The binder covers a largely nonpolar patch of helices, edged by loops and charged side chains, on an XRE family transcriptional regulator from Enhydrobacter aerosaccus. All structures and binding effects described here are computed, not measured in a laboratory.

The target sequence is: MDMRKLVGRNVRRIRLKKGLTQEKLVDISGFSQQYISGLEQGNRNPTVVTVYEIANALGVSHLDLLRPPKRR

The starting binder, a three-helix minibinder of 86 residues, is: GLSKRELDNLYEFQTRLLERFVRELEAAADDPEAAARLEREVERAFERAIDAQVEIVAMGEEPAAPDDGNPERERRFLRRLARERQ

Structure prediction before any mutation:
Amino acid sequence: MDMRKLVGRNVRRIRLKKGLTQEKLVDISGFSQQYISGLEQGNRNPTVVTVYEIANALGVSHLDLLRPPKRR
Amino acid sequence: GLSKRELDNLYEFQTRLLERFVRELEAAADDPEAAARLEREVERAFERAIDAQVEIVAMGEEPAAPDDGNPERERRFLRRLARERQ
Repeated sequence: MDMRKLVGRNVRRIRLKKGLTQEKLVDISGFSQQYISGLEQGNRNPTVVTVYEIANALGVSHLDLLRPPKRR
Repeated sequence: GLSKRELDNLYEFQTRLLERFVRELEAAADDPEAAARLEREVERAFERAIDAQVEIVAMGEEPAAPDDGNPERERRFLRRLARERQ
């Protein structure tokens, strides 16, 4: 799976699991609404620092943002 | 200090590193021991990349910026990390 789409899916999945709106994640992380929306859609090319920073804002490990989805 | 070319190279390295990790973790999805070894390697590589960026900011240089165009936000984050690691 493309790295950008995988990271975006994991960010959205974890954010929703924690009951956060995109606006709340924007407030916590300091990234713009446009960046967070684009990141979740797989339209941004994040760096290691960005992945680490978003993981910190979500309260999870950066590994959680890189793990493939489990197959049934 | 680092040149613009060196900073661009660090940015590209980080994105290629993420692409490699995603590919490798996907390939190891059905092998828990291989996945665990890869995740430890990922953790060490993240630590080195973060430490390099913290050092760049500590030297007064501009870090490799994400595509959000906000180096001050990234600089603030990296400076906080530097204080936590002291």

This design is the first lead, and each variant is built on and compared with the current lead. Substituted residues belong to the binder, and the residues they touch belong to the target.

We begin with p.Glu19Arg, p.Glu26Arg, p.Glu39Asp and p.Ile50Tyr. Glu19 rests on Met3, Glu26 hydrogen-bonds to the Met1 backbone, Glu39 meets Leu63 and Arg67, and Ile50 lies against Val48, Val49 and Tyr52. Note that this set is predicted to weaken affinity greatly. Arg26 loses the hydrogen bond, Asp39 no longer reaches Leu63, and Tyr50 gives up Val48. The cost may be shared among them.

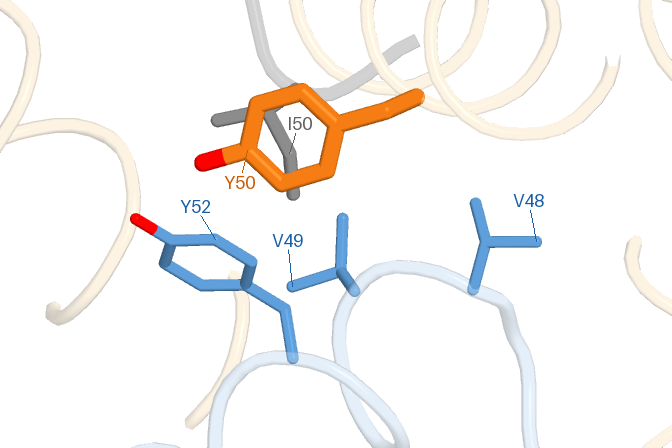
p.Ile50Tyr beside target Val48, Val49 and Tyr52, with the old side chain gray, the new one orange and target residues blue. In every panel, a dashed line is a polar contact in that particular model; some don't hold up in repeat predictions, and the text doesn't count them.

Next come p.Glu26Arg, p.Gln53Asp, p.Ala65Leu and p.Asp67Phe. Glu26 bonds to Met1, Gln53 touches Val49, and Ala65 grazes Thr47. Asp67, in a binder loop, hydrogen-bonds to Tyr35 and the Asn45 backbone and forms a salt bridge with Arg44. This variant's engagement with the target likely fades. Phe67 only brushes Asn45, and Arg26 again loses its bond. Removing these polar links is a plausible cause.

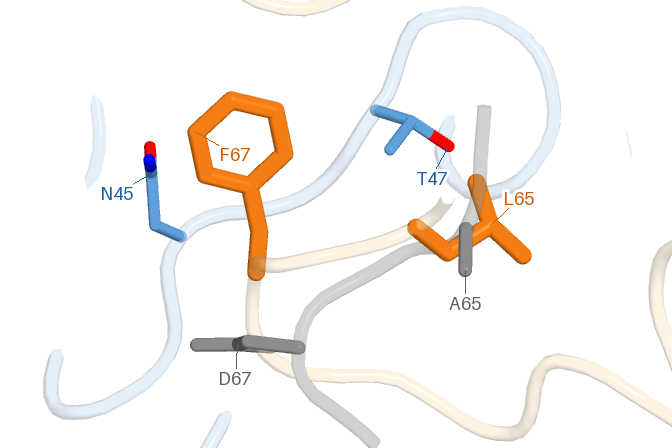
p.Asp67Phe and p.Ala65Leu near target Asn45 and Thr47, with the old binder laid onto the new pose.

Consider p.Phe21Ser, p.Glu43Lys, p.Phe46Pro and p.Arg85Leu. Phe46, on the second helix, nestles among Val48, Val51, Tyr52, His62 and Leu66, and Glu43 hydrogen-bonds to His62. Phe21 skims Leu66, and Arg85 skims Tyr52. In terms of predicted binding, this is a long step backward. No reliable binding arrangement emerges. Proline is the natural suspect, since it both removes the ring and disrupts helical hydrogen bonding.

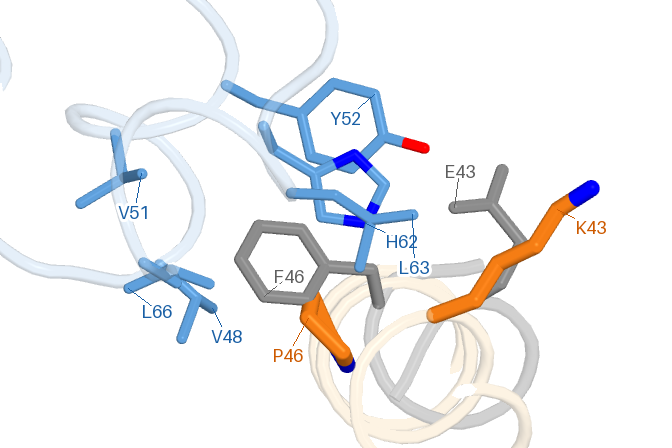
p.Phe46Pro and p.Glu43Lys with target Val48, Val51, Tyr52, His62, Leu63 and Leu66.

The substitution p.Thr15Gln replaces a first-helix residue lying loosely against Met3, Asn45 and Pro46. Introducing it leaves predicted affinity about unchanged. Gln15 hydrogen-bonds to Asn45 and the Pro46 backbone, but binder Tyr11 loses its bond to Asn45, so gain and loss may cancel.

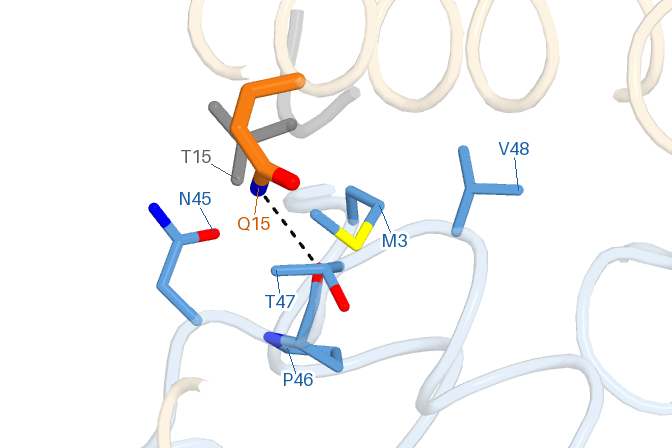
p.Thr15Gln among target Met3, Asn45, Pro46, Thr47 and Val48.

Now p.Thr15His alters the same loosely placed threonine, alongside p.Leu17Phe, where leucine just reaches Val48. Note that the pair weakens predicted affinity. His15 settles against Asn45, Pro46 and Thr47, while Phe17 remains peripheral. The binder's Tyr11 and Gln14 lose the same contacts as with Gln15, so the contacts do not explain the drop.

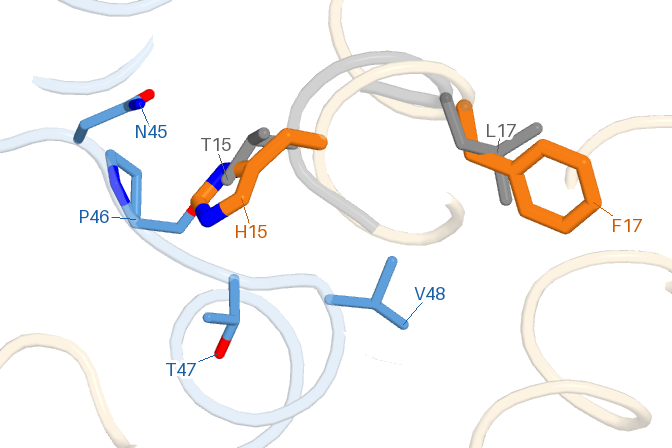
p.Thr15His and p.Leu17Phe near target Asn45, Pro46, Thr47 and Val48.

With p.Ala64Pro, the change falls on a loop residue that has no stable target contact. The variant's engagement likely remains steady. Pro64 also stays clear of the target, and the loop appears to tolerate its ring.

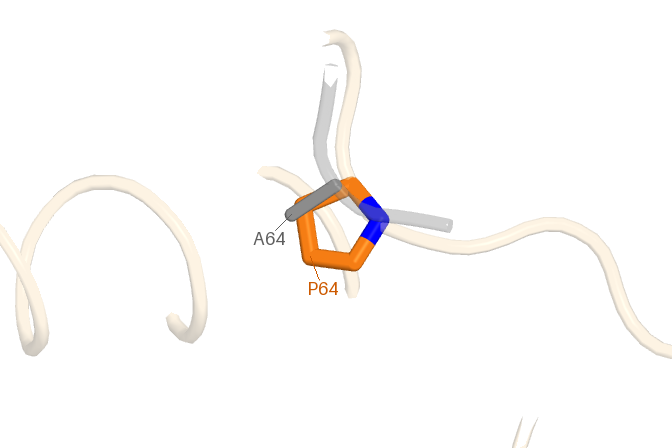
p.Ala64Pro, with no target residue near enough to draw.

Take p.Phe21Ile with p.Ile50Leu. Phe21 hardly meets Leu66, while Ile50 covers Val48, Val49 and Tyr52. In terms of predicted binding, the pair is an improvement and becomes the current lead. Ile21 now sits against Leu66, and Leu50 keeps the same partners. Closer nonpolar packing may help, as may leucine's preference for helices, though the contributions cannot be separated.

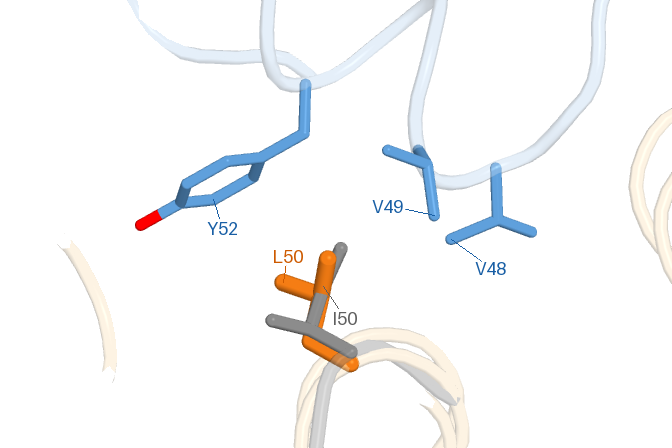
p.Ile50Leu against target Val48, Val49 and Tyr52.

Another variant combines p.Glu19Arg, p.Glu39Arg, p.Phe46Arg and p.Arg80Val. Glu19 touches Met3, Glu39 pairs with Arg67, Phe46 fills its hydrophobic site, and Arg80 has no lasting partner. Introducing them sharply decreases predicted affinity. The complex has no dependable pose. Arg46 would probably bury a charge, and Arg39 would face a like charge on Arg67.

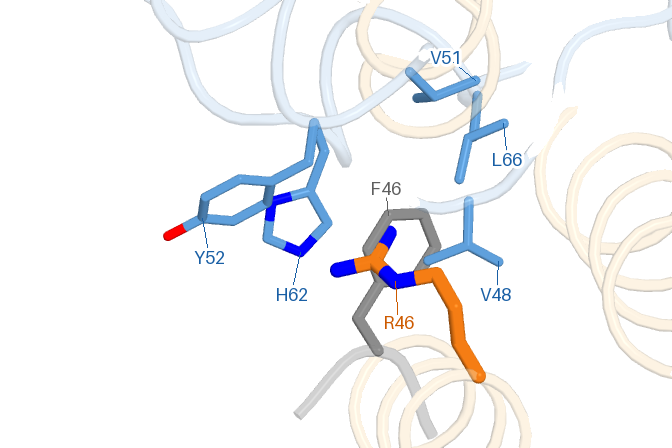
p.Phe46Arg with target Val48, Val51, Tyr52, His62 and Leu66, the variant laid onto the earlier design's pose.

We turn to p.Leu18Arg, p.Arg73Leu, p.Glu74Asp and p.Leu78Phe. Leu18 sits among Met3, Thr47, Val48, Val51 and Leu66. On the third helix, Arg73 forms a salt bridge with Glu53, Glu74 touches Val49, and Leu78 grazes it. Note that predicted affinity falls steeply. Again no pose can be trusted. A charge in Leu18's oily surroundings and removal of the salt bridge could both contribute.

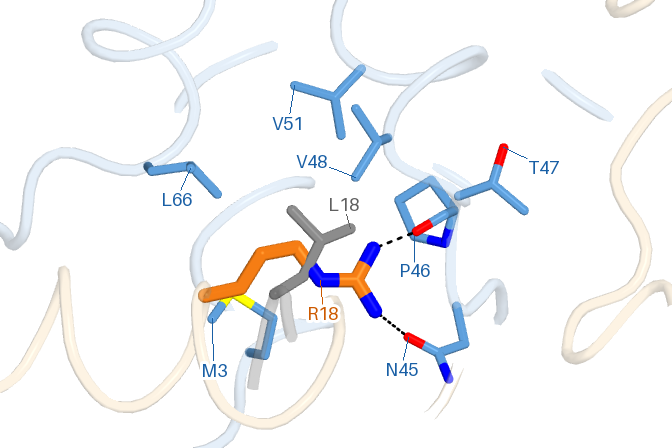
p.Leu18Arg with target Met3, Asn45, Pro46, Thr47, Val48, Val51 and Leu66.

The next set is p.Leu18Val, p.Glu26Phe, p.Phe46Tyr and p.Asp68Ser. Leu18 and Phe46 share Val48, Val51 and Leu66, Glu26 bonds to Met1, and Asp68 lies against Phe31 and Tyr35. Engagement with the target likely fades badly. Tyr46 keeps its neighbors and adds a hydrogen bond, but Val18 and Ser68 make only glancing contacts, and Phe26 trades its bond for packing. Binder Gln14 also leaves Val48. Valine may simply be too short at position 18.

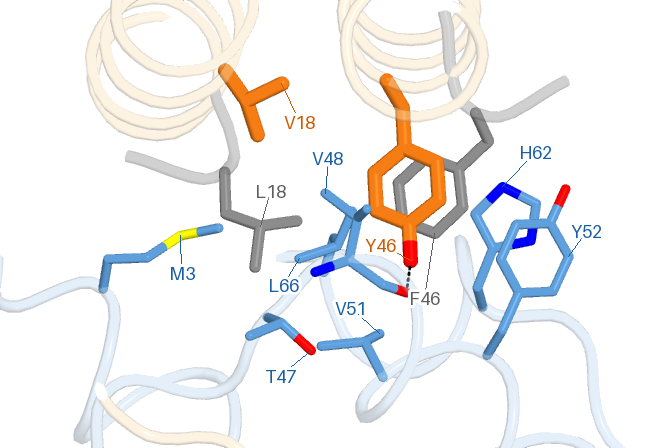
p.Phe46Tyr and p.Leu18Val with target Met3, Thr47, Val48, Val51, Tyr52, His62 and Leu66.

Now take p.Tyr11Met, p.Glu43Arg, p.Ala49Asn and p.Leu78Tyr. Tyr11 touches Thr47, Glu43 meets His62 and Leu63, Ala49 abuts Val48, and Leu78 skims Val49. In terms of modelled binding, this is a major step backward. Met11 keeps Thr47 and Tyr78 reaches Val49, but Arg43 loses the His62 hydrogen bond and Asn49 scarcely meets Val48. Those losses probably outweigh the added packing.

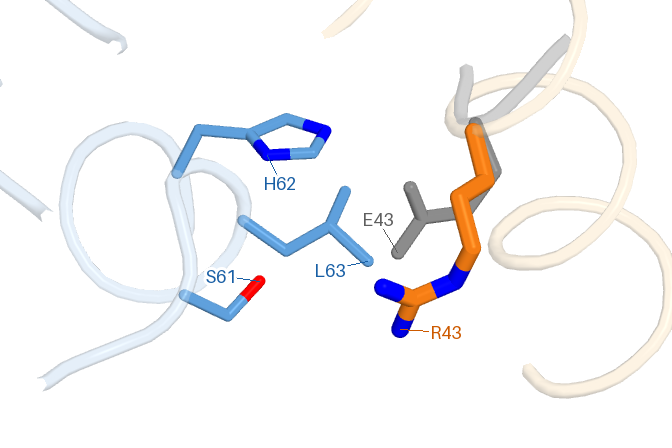
p.Glu43Arg near target Ser61, His62 and Leu63.

The substitution p.Arg23Asp reverses the charge of a residue with no consistent partner. Introducing it leaves computed affinity essentially unchanged. Asp23 only brushes Met1, so it is probably too peripheral to matter much.

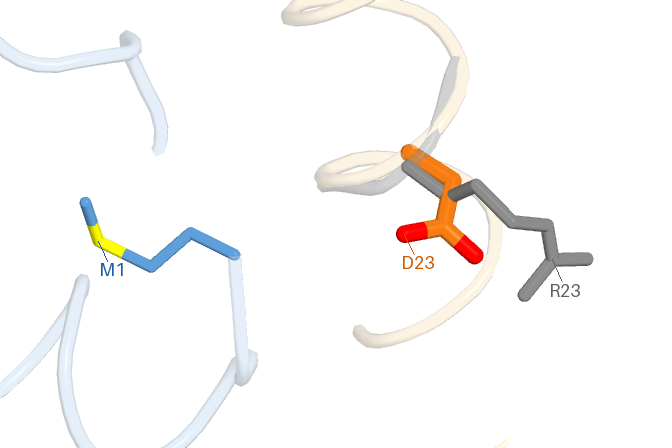
p.Arg23Asp near target Met1.

Next are p.Leu18Asn, p.Val42Leu, p.Glu43Gln and p.Phe77Tyr. Leu18 occupies its nonpolar site, Val42 touches Leu63, Glu43 bonds to His62, and Phe77 covers Val49, Tyr52 and Glu53. Note that this combination greatly weakens predicted affinity. Asn18 retains only Met3, Gln43 loses the bond, Leu42 shifts to Leu66, and Tyr77 keeps its partners. Like valine, asparagine seems unable to fill leucine's place, and binder Gln14 again leaves Val48.

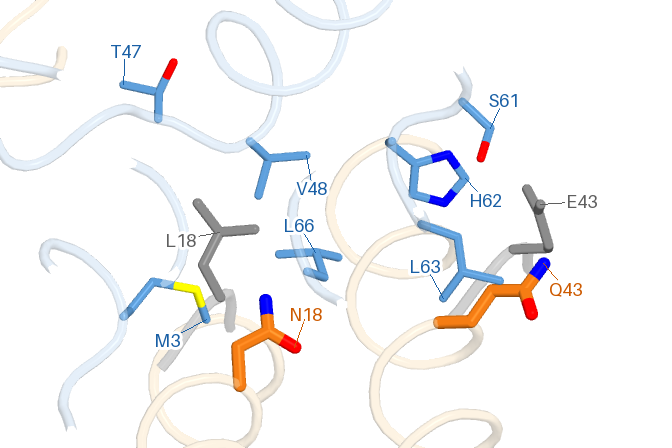
p.Leu18Asn and p.Glu43Gln with target Met3, Thr47, Val48, Ser61, His62, Leu63 and Leu66.

Consider p.Glu19Gln, p.Arg23Asp, p.Glu47Met and p.Gln53Asn. Glu19 rests on Met3 and Gln53 on Val49, while Arg23 and Glu47 have no regular contacts. Engagement likely intensifies, making this variant the current lead. Gln19 hydrogen-bonds to the Met1 and Met3 backbone, Met47 reaches Tyr52, and Asn53 keeps Val49. Since p.Arg23Asp was neutral alone, the likelier contributors are the amide, which can both donate and accept hydrogen bonds, and methionine's packing against the ring.

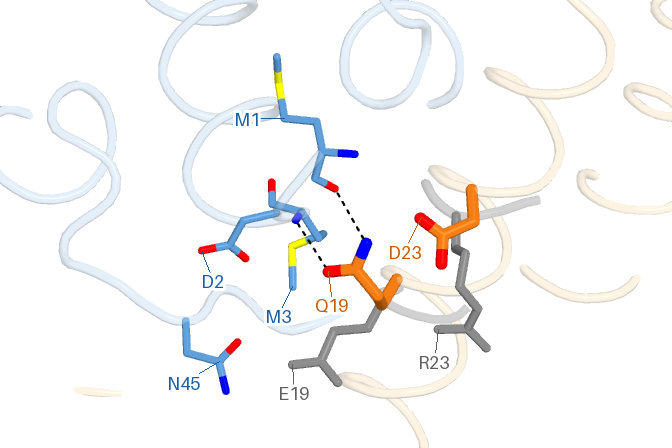
p.Glu19Gln and p.Arg23Asp near target Met1, Asp2, Met3 and Asn45.

On this lead, p.Ala64Pro is tried again, with the alanine still away from the target. In terms of predicted binding, it is an improvement and is carried forward. Pro64 makes no contact that explains this. It may stiffen the loop leading to binder Asp67, but its earlier neutral result suggests that any benefit depends on the surrounding sequence.

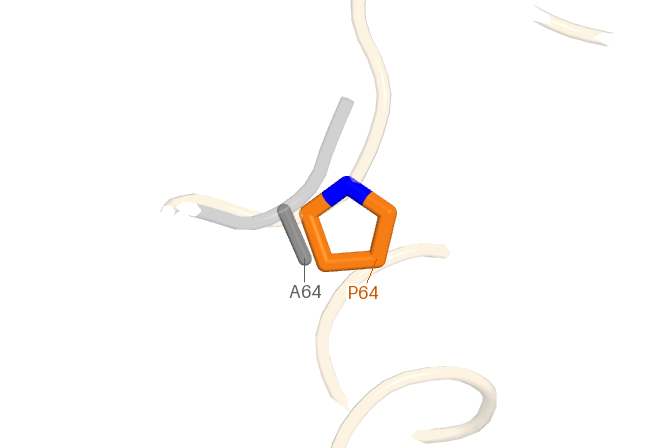
p.Ala64Pro, with no target residue within drawing range.

The substitution p.Val22Tyr enlarges a residue tucked against Met3, Leu6 and Leu66. Introducing it decreases predicted affinity. Tyr22 hydrogen-bonds to the Met1 backbone but leaves Leu66, and the binder's Gln19 and Glu26 lose their own bonds to Met1. The ring appears to displace more useful interactions than it supplies.

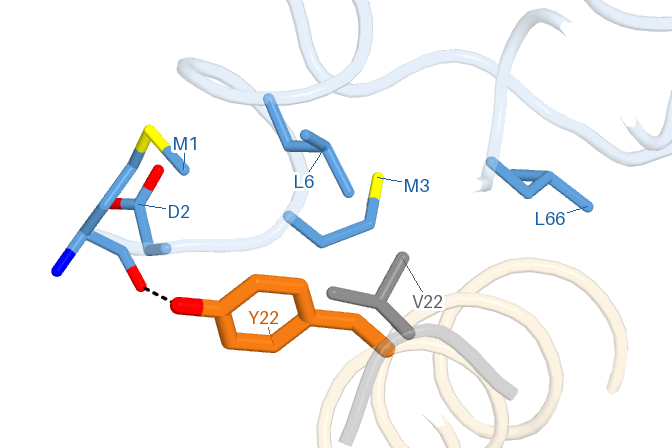
p.Val22Tyr with target Met1, Asp2, Met3, Leu6 and Leu66.

With p.Asp67Tyr, we return to the loop aspartate that hydrogen-bonds to Tyr35 and the Asn45 backbone. Note that this substitution severely weakens predicted affinity. Tyr67 merely grazes Tyr35 and Arg44. Here the change is isolated, and together with the Phe67 variant it suggests that an aromatic ring cannot replace the compact carboxylate.

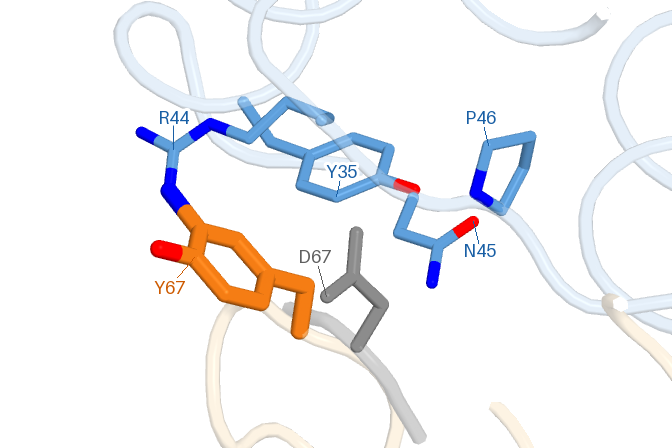
p.Asp67Tyr near target Tyr35, Arg44, Asn45 and Pro46.

The best design carries p.Glu19Gln, p.Phe21Ile, p.Arg23Asp, p.Glu47Met, p.Ile50Leu, p.Gln53Asn and p.Ala64Pro. It is predicted to bind far better than the start, with a confidently modelled interface.

Its sequence is: GLSKRELDNLYEFQTRLLQRIVDELEAAADDPEAAARLEREVERAFMRALDANVEIVAMGEEPPAPDDGNPERERRFLRRLARERQ

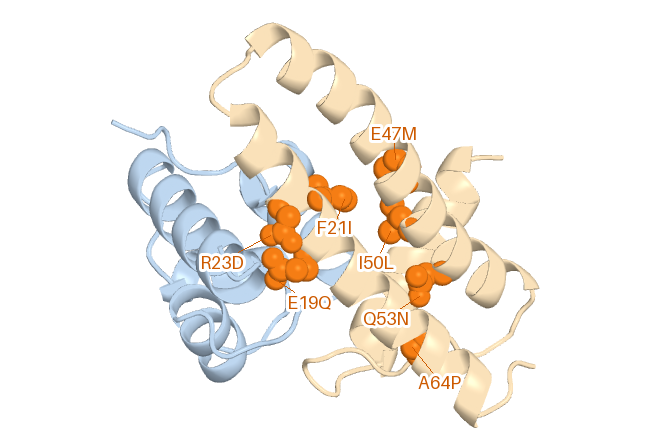
The final complex, with the target pale blue, the binder pale orange and side chains that differ from the start as orange spheres.

For this target, the predictions favor a nonpolar center with well-placed polar groups around it. Binder Leu18 and Phe46 cover target Val48, Val51 and Leu66, supported by aliphatic side chains at binder positions 21, 22, 47 and 50. Around them, the favored design uses Gln19 and Glu26 to bond to the target's N-terminal backbone, Glu43 to meet His62, and Glu39 and Arg73 to pair with target Arg67 and Glu53. The binder loop needs a small hydrogen-bonding residue such as Asp67 facing target Tyr35 and Asn45, and can benefit from proline at position 64.

The clearest things to avoid are tyrosine at binder positions 22 and 67, each tested alone. The predictions also disfavor shorter, polar or charged residues at 18, proline or arginine at 46, and loss of the acid at 43, although that evidence comes only from combined substitutions.